Interviewer: A phenylalanine sits among the charged residues of this site on 5-formyltetrahydrofolate cyclo-ligase from Candidatus Micrarchaeota. We approach it with a 63-residue minibinder.

The target is MVAEAKERLRRNVLAIRDSLSPEEAAEASAAIGQSLFTEEHFKNAKTVAFYLAKGNEVDTKGMIERAMREGKGVLVPITNEEITMCGLSSLSDLVPGKFGVPEPKTRKQGKHPPEVVIAPGVVFGLCMHRIGYGKSYYDRYFKKNTNAFKIGICFDFQVMEELPRHEHDVAMDLIITDKRLIKQGGHSIER

The starting binder is EEEEDEEEEEEEEEERELFYIFRYYLAQLINALYKTFPDEPDLVDKFIKGLIKLMKAFRKAVK

The two are predicted to dock like this:
């Protein structure tokens, strides 16, 4: 069954990711950040949304701080039943939130929708789809917010050639790993 | 003494990088195993758990 195949792949890739040392994760996260800040859609965006890393996810704190220093409007999610993108002026404005994920103190929805959204995931495919943590929060967000440029970030070992896929999943516009940029959407894969 | 410390640090970084790349190939093997043995997912699960444990143990052994 597709759901069982997704769960098995999710579980195994998470176990591999759990084996990362803090040094390995930090080095790879920095490399992803370097690539992100030179990518044209992100570079030119005035308002961007970042997830806040939990566990051994690609760390976004340094990316968020740099985006703020460069004058970008930064949004971060507050997740209840759905995602609300809230403005963040400093990492010091974060307070403990539900499920161990920090949230902005003010909880104010951002004034402008994000031009670029940095999405997390457990497994990404060359098909540009992802397997998330099982709650479909970002798929539902993207279905309601269709104009955002969608960048998935992950460690390179989280990328698979093939995925078990659900027809209603929303594809990323770009995937950035610590080793490469992956682009599809009916065009040839670029160098 | 300082030269020895720098050389050891470079070797440790190279080993980390190579072991990090190994994770990519392990993930591809895992996916392939499910495709190769579609009727034995529980057996494949057990084998994969063993592979991941061996990877972690080997990483600790080589520092």
């Amino acid at each position: 069954m597709v759901a069982e195949a997704k769960e098995r792949l999710r579980r195994n890739v998470l176990a591999i990711r759990d084996s990362l040392s803090p040094e390995e994760a930090a080095e790879a996260s920095a490399a992803i950040g370097q690539s992100l800040f030179t990518e044209e859609h992100f570079k030119n965006a005035k308002t961007v949304a970042f997830y806040l890393a939990k566990g051994n996810e690609v760390d976004t704190k340094g990316m968020i701080e740099r985006a703020m220093r460069e004058g970008k409007g930064v949004l971060v999610p507050i997740t209840n039943e759905e995602i609300t993108m809230c403005g963040l002026s400093s990492l010091s404005d974060l307070v403990p939130g539900k499920f161990g994920v920090p949230e902005p103190k003010t909880r104010k929805q951002g004034k402008h929708p994000p031009e670029v959204v940095i999405a997390p995931g457990v497994v990404f495919g060359l098909c540009m789809h992802r397997i998330g943590y099982g709650k479909s929060y970002y798929d539902r967000y993207f279905k309601k917010n269709t104009n955002a440029f969608k960048i998935g970030i992950c460690f390179d070992f989280q990328v698979m050639e093939e995925l078990p896929r659900h027809e209603h999943d929303v594809a990323m516009d770009l995937i950035i790993t610590d080793k490469r940029l992956i682009k599809q959407g009916g065009h040839s894969i670029e160098r | 003494e300082e030269e020895e410390d720098e050389e050891e640090e470079e070797e440790e970084e190279e080993e980390r990088e190579l072991f990090y790349i190994f994770r990519y190939y392990l993930a591809q093997l895992i996916n392939a195993l499910y495709k190769t043995f579609p009727d034995e997912p529980d057996l494949v699960d057990k084998f994969i758990k063993g592979l991941i444990k061996l990877m972690k143990a080997f990483r600790k052994a080589v520092k």

How should we read the results?

Designer: Structures and binding effects alike are computed from models, not measured. Each variant is compared with the baseline, the best design so far.

Interviewer: We begin with p.Asn31Ser and p.Leu43Thr. In the binder's first helix, Asn31 touches target Leu9 and Met160 and hydrogen-bonds to the Glu162 backbone. Leu43, in the second, has no lasting contact.

Designer: This comes out ahead in the prediction and becomes the baseline. Ser31 only grazes Glu162 and Thr43 makes no contact, but binder Tyr24, Ala27 and Ile30 now reach target Asp156, Phe157 and Met160, respectively. A smaller residue may let the helix settle closer, though neither change is tested alone.

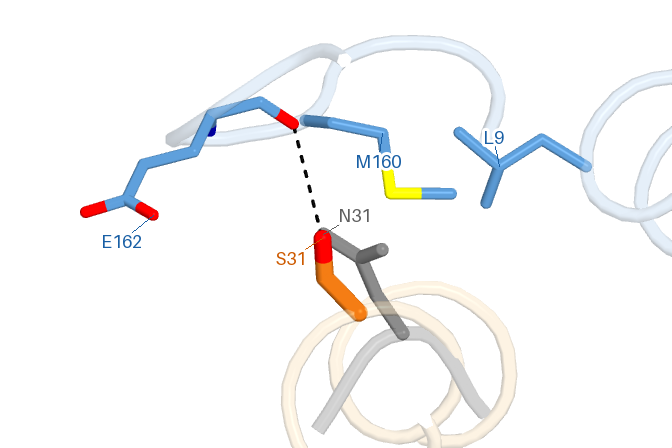
The p.Asn31Ser change near target Leu9, Met160 and Glu162, with the old side chain gray, the new one orange and target residues blue. Here and below, any dashes link polar atoms that lie close in one sampled model; the text counts only contacts that most of the models share.

Interviewer: What about p.Thr36Arg and p.Asp39Asn, in the first helix and following loop? Neither original residue engages the target.

Designer: Predicted affinity is essentially unchanged, so the baseline stays. The replacements make no contact either, which may explain it.

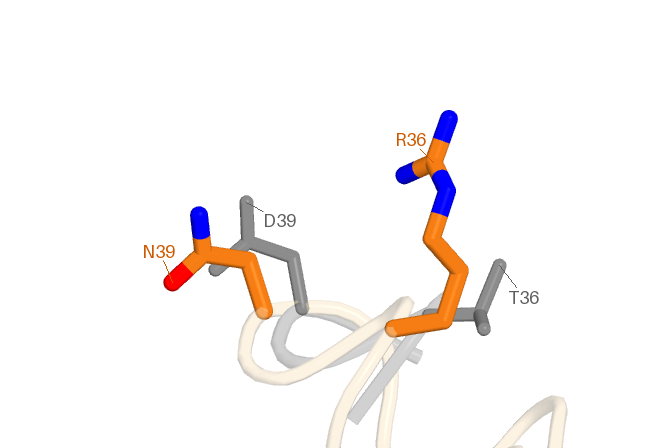
The p.Thr36Arg and p.Asp39Asn changes, with no target residue near enough to draw.

Interviewer: Next are p.Arg23Ile and p.Asp42Trp. Arg23 lies against target Ile16, Leu20 and Phe157, hydrogen-bonds to Ser19 and pairs with Glu24. Asp42 forms a salt bridge with target Arg8.

Designer: The pair is predicted to improve binding, and both carry forward. Ile23 keeps Ile16 and Phe157, while Trp42 has no stable contact. Binder Phe19 and Met55 gain target Ser19, and Met55 also reaches Ile16. A compact hydrocarbon may suit this greasy patch enough to offset the lost polar bonds, but the credit cannot be divided.

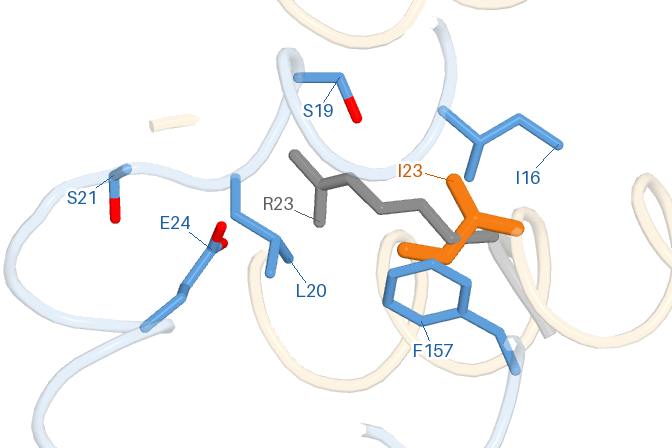
The p.Arg23Ile change among target Ile16, Ser19, Leu20, Glu24 and Phe157.

Interviewer: And p.Tyr24Phe with p.Met55His? Tyr24 rests on target Asp156 and Phe157, and Met55 on Ile16 and Ser19.

Designer: Predicted affinity is far lower, and no reliable binding arrangement emerges. The tyrosine hydroxyl may matter, or polar histidine may sit poorly against Ile16.

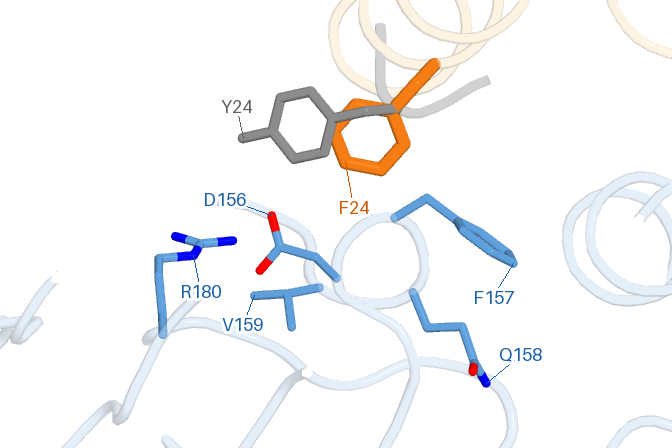
The p.Tyr24Phe change, overlaid on the earlier pose, near target Asp156 and Phe157.

Interviewer: Consider p.Phe19His and p.Ile30Thr. Phe19 touches target Ser19, and Ile30 touches Asn12.

Designer: That variant falls far behind in the prediction. His19 hydrogen-bonds to target Glu24 and Thr30 still meets Asn12, but binder Met55 loses Ile16 and Ser19. Both changes reduce hydrophobic surface, perhaps costing more than the new bond returns.

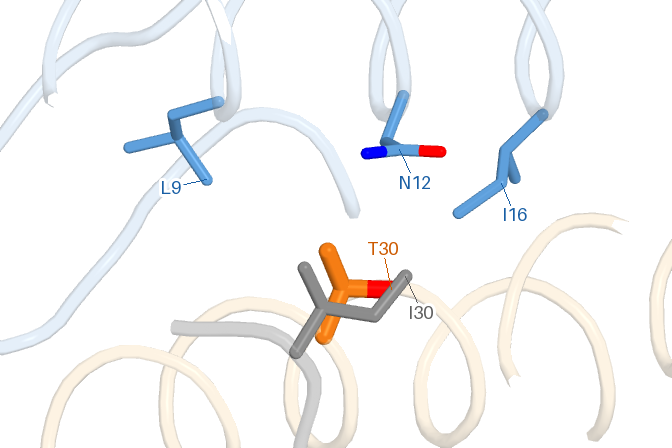
The p.Ile30Thr change beside target Leu9, Asn12 and Ile16.

Interviewer: Suppose p.Tyr24Phe, at the Asp156 and Phe157 contact, comes with p.Lys35Thr. Lys35 forms a salt bridge with target Glu162.

Designer: Together they are predicted to impair binding severely, leaving the binder's placement uncertain. Threonine is short and uncharged, so it cannot replace that bridge, although either change could be responsible.

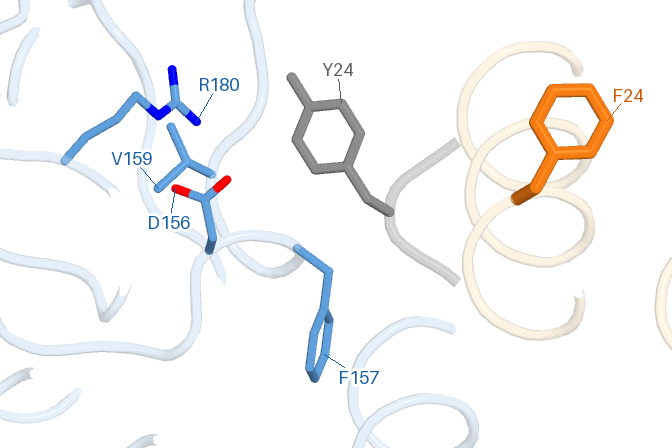
The p.Tyr24Phe change, superimposed on the earlier pose, with target Asp156, Phe157, Val159 and Arg180.

Interviewer: What if p.Lys35Thr, at the Glu162 bridge, accompanies p.Gln28Asn? Gln28 hydrogen-bonds to the backbone of target Val159.

Designer: It comes out far behind in the prediction, without a trustworthy complex. Asparagine keeps the amide but is a carbon shorter, so both anchors to this target loop may be lost.

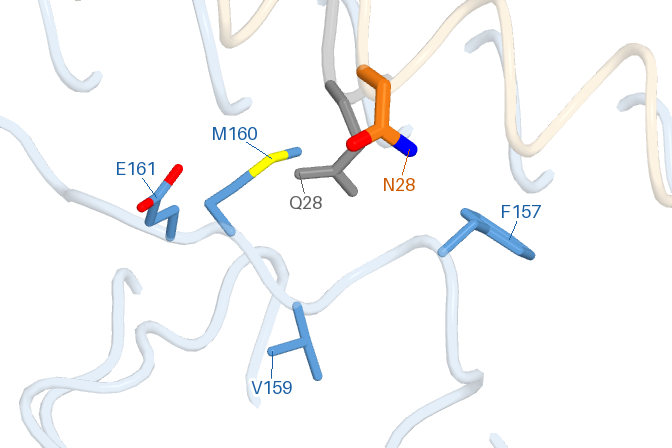
The p.Gln28Asn change, overlaid on the earlier pose, near target Val159 and Met160.

Interviewer: Now take p.Phe19His with p.Ile52Val. Phe19 meets target Ser19, while Ile52, in the second helix, brushes Asn12, Ala15 and Ile16.

Designer: Predicted affinity is much lower. His19 keeps Ser19 and again bonds to Glu24, while the shorter Val52 no longer reaches Ile16. Two setbacks make histidine suspect, but thinner packing could also contribute.

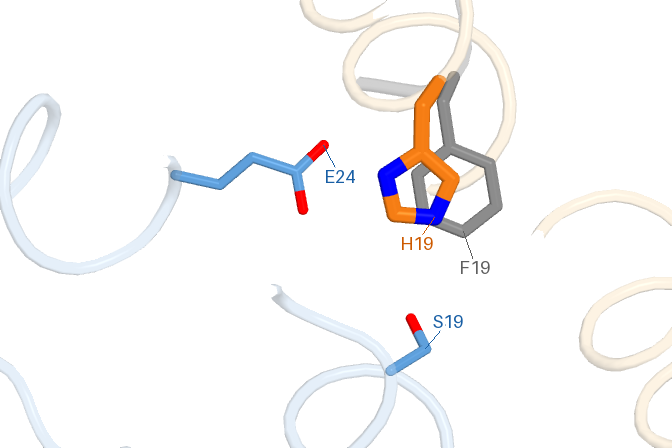
The p.Phe19His change beside target Ser19 and Glu24.

Interviewer: How about p.Ile30Phe and p.Arg59Asn? Ile30 lies against target Asn12. Arg59 bonds to the Ser19 backbone and pairs with Glu24.

Designer: These are predicted to impair binding greatly, and the model cannot place the binder with confidence. The ring may fit poorly at 30, and asparagine lacks arginine's reach and charge.

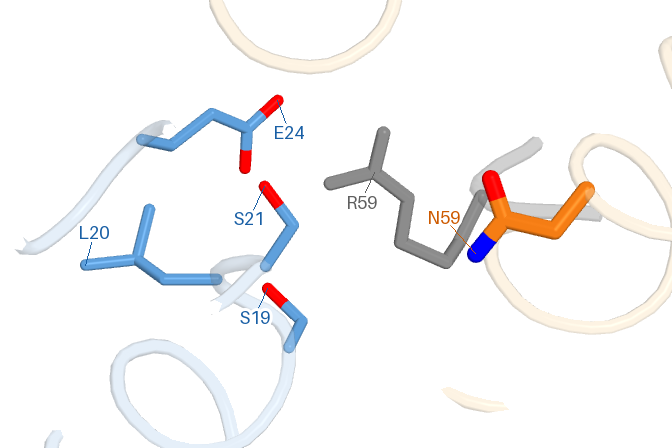
The p.Arg59Asn change, laid over the earlier pose, near target Ser19 and Glu24.

Interviewer: Then come p.Ile30Leu and p.Tyr34Phe. Both original residues meet target Asn12, Tyr34 through a hydrogen bond, and Tyr34 also leans on Arg8.

Designer: Predicted affinity is far lower, with no dependable pose. Phenylalanine cannot make that hydrogen bond. Isoleucine's particular shape may matter too, since threonine, phenylalanine and leucine all appear in losing variants, though never alone.

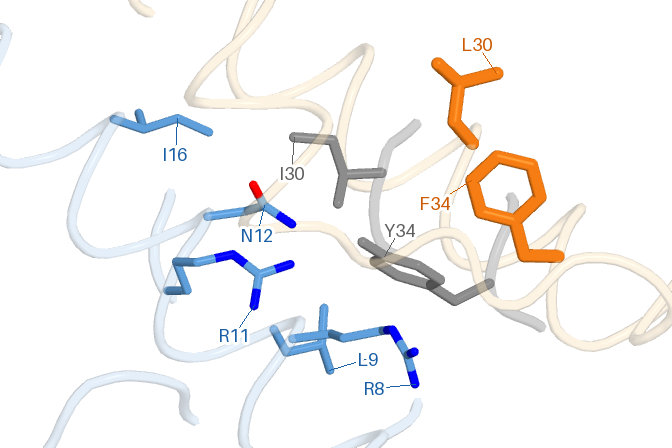
The p.Tyr34Phe and p.Ile30Leu changes, overlaid on the earlier pose, around target Arg8, Asn12 and Ile16.

Interviewer: What happens with p.Leu26His and p.Gln28Phe? Leu26 covers target Ile16, and Gln28 bonds to the Val159 backbone.

Designer: The prediction puts this far behind, with the binding mode unresolved. Plausibly both are mismatched: a polar ring faces a hydrocarbon, and a nonpolar ring replaces a hydrogen-bonding group.

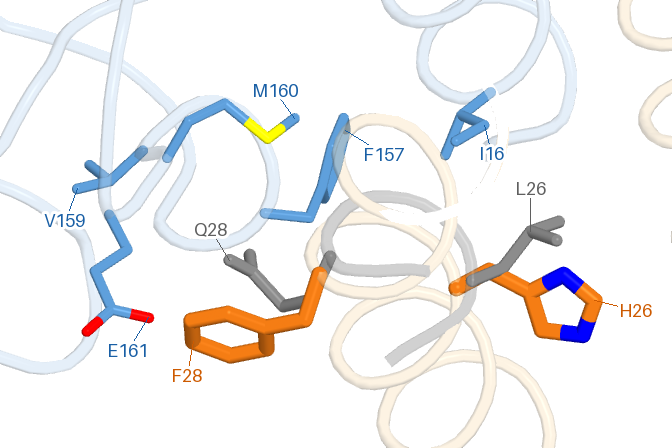
The p.Gln28Phe and p.Leu26His changes near target Ile16, Phe157, Val159 and Met160.

Interviewer: And p.Ile23Gln with p.Tyr24Phe? Both original residues touch target Phe157, with Ile23 also on Ile16 and Tyr24 on Asp156.

Designer: Binding is predicted to be strongly impaired, and no convincing complex forms. Glutamine brings polarity to a greasy patch. Phe24 has now fared badly with three different partners, implicating the hydroxyl, although the contacts don't show why.

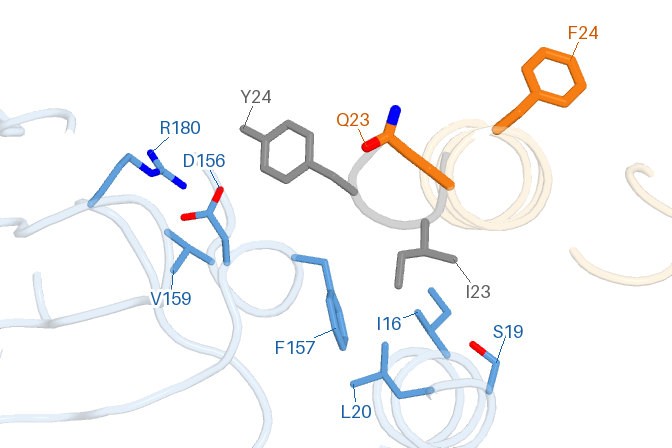
The p.Tyr24Phe and p.Ile23Gln changes, superimposed on the earlier pose, near target Ile16, Asp156 and Phe157.

Interviewer: Take p.Leu26Phe and p.Asp45His. Leu26 contacts target Ile16, and Asp45 forms a salt bridge with Arg8.

Designer: Here predicted affinity is much lower. Phe26 keeps Ile16, and His45 touches Arg8 and hydrogen-bonds to Asn12. However, the salt bridge disappears and binder Met55 loses Ile16 and Ser19. The missing charge or the added bulk could be the cause.

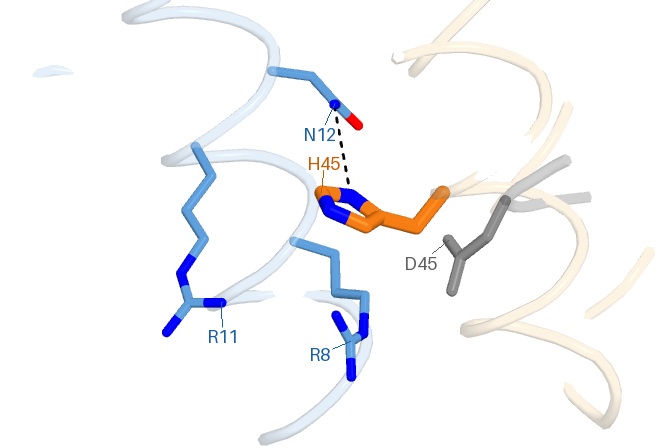
The p.Asp45His change beside target Arg8, Arg11 and Asn12.

Interviewer: What of p.Gln28Arg and p.Lys35Met, at the hydrogen bond to target Val159 and the bridge to Glu162?

Designer: They come out far behind in the prediction, with no reliable placement. Methionine has roughly lysine's length but no charge, and arginine may not reproduce glutamine's bonding geometry.

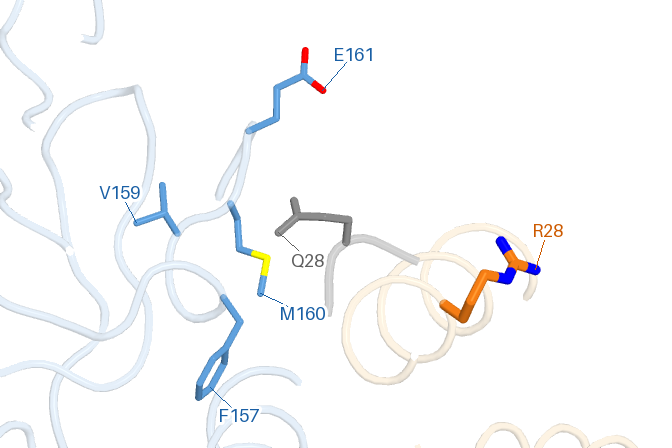
The p.Gln28Arg change near target Phe157, Val159, Met160 and Glu161.

Interviewer: Next, p.Thr36Arg joins p.Ile52Met. Thr36 stays clear of the target, and Ile52 only skims its Asn12, Ala15 and Ile16.

Designer: Predicted affinity is higher, making this the baseline. Met52 settles against Ala15 and Ile16, and binder Pro41 gains target Glu4, Ala5 and Arg8. Arg36 makes no contact and appeared in a neutral variant earlier, so methionine's longer, flexible chain is the likelier explanation.

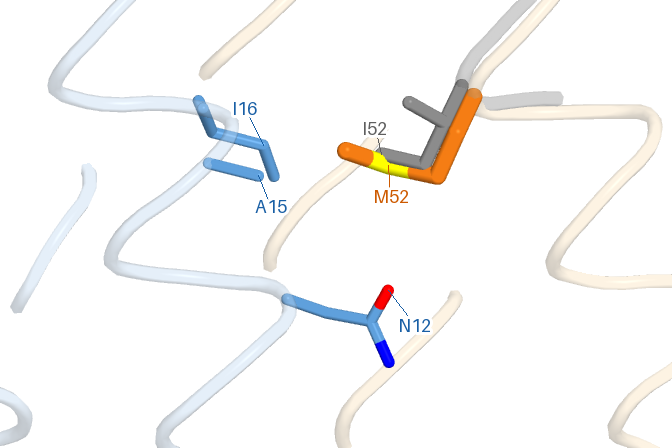
The p.Ile52Met change beside target Asn12, Ala15 and Ile16.

Interviewer: And p.Tyr34Ile with p.Ile48Leu? Tyr34 rests on target Arg8 and Leu9 and hydrogen-bonds to Asn12, which Ile48 grazes.

Designer: This comes out behind in the prediction. Ile34 touches Ala5, Arg8 and Leu9 but loses the hydrogen bond, while Leu48 still only grazes Asn12. As with Phe34, the missing hydroxyl is a plausible cause.

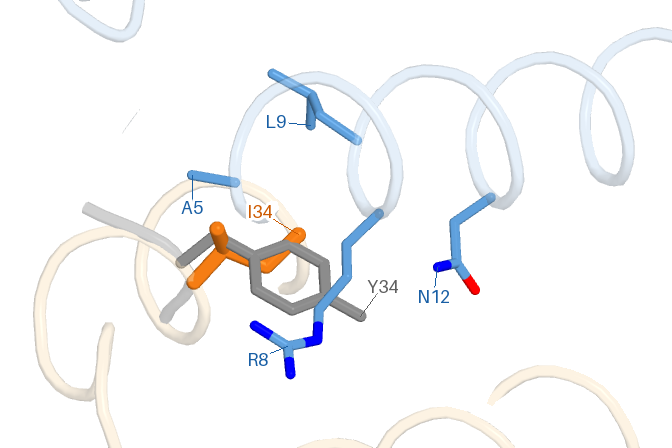
The p.Tyr34Ile change among target Ala5, Arg8, Leu9 and Asn12.

Interviewer: Which design is best overall?

Designer: The one carrying p.Arg23Ile, p.Asn31Ser, p.Thr36Arg, p.Asp42Trp, p.Leu43Thr and p.Ile52Met. It comes out far ahead of the start in the prediction, with a confidently modelled interface.

Its sequence is EEEEDEEEEEEEEEERELFYIFIYYLAQLISALYKRFPDEPWTVDKFIKGLMKLMKAFRKAVK

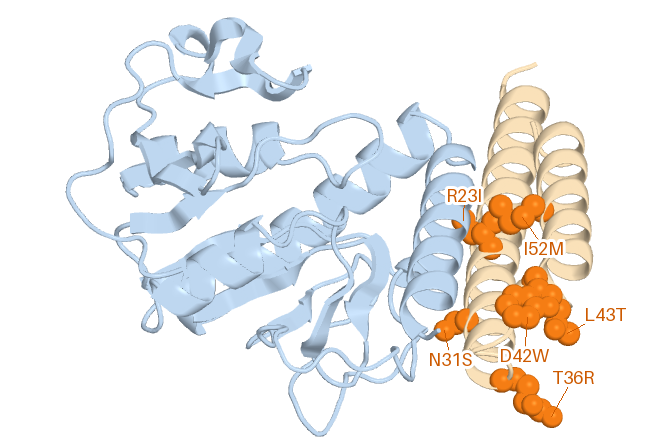
The final complex, with the target pale blue, the binder pale orange and side chains that differ from the start as orange spheres.

Interviewer: So what does this target want from a binder?

Designer: The predictions favor hydrophobic cover for target Ile16, supplied by binder Ile23, Leu26, Met52 and Met55. Binder Tyr20, Ile23 and Tyr24 surround target Phe157, and Tyr20 also hydrogen-bonds to Asp178. Small Ser31 sits against target Leu9 and Met160, with Ile30 on Asn12 and Phe19 on Ser19.

Around that core, they favor well-placed polar groups: binder Gln28 for the target's Val159 backbone, Tyr34 for Asn12, Lys35 for Glu162, Asp45 for Arg8 and Arg59 for Glu24. They disfavor making the hydrophobic positions more polar, removing those charges, or dropping the hydroxyls of Tyr24 and Tyr34. Because every change comes paired, each single-position preference remains an inference.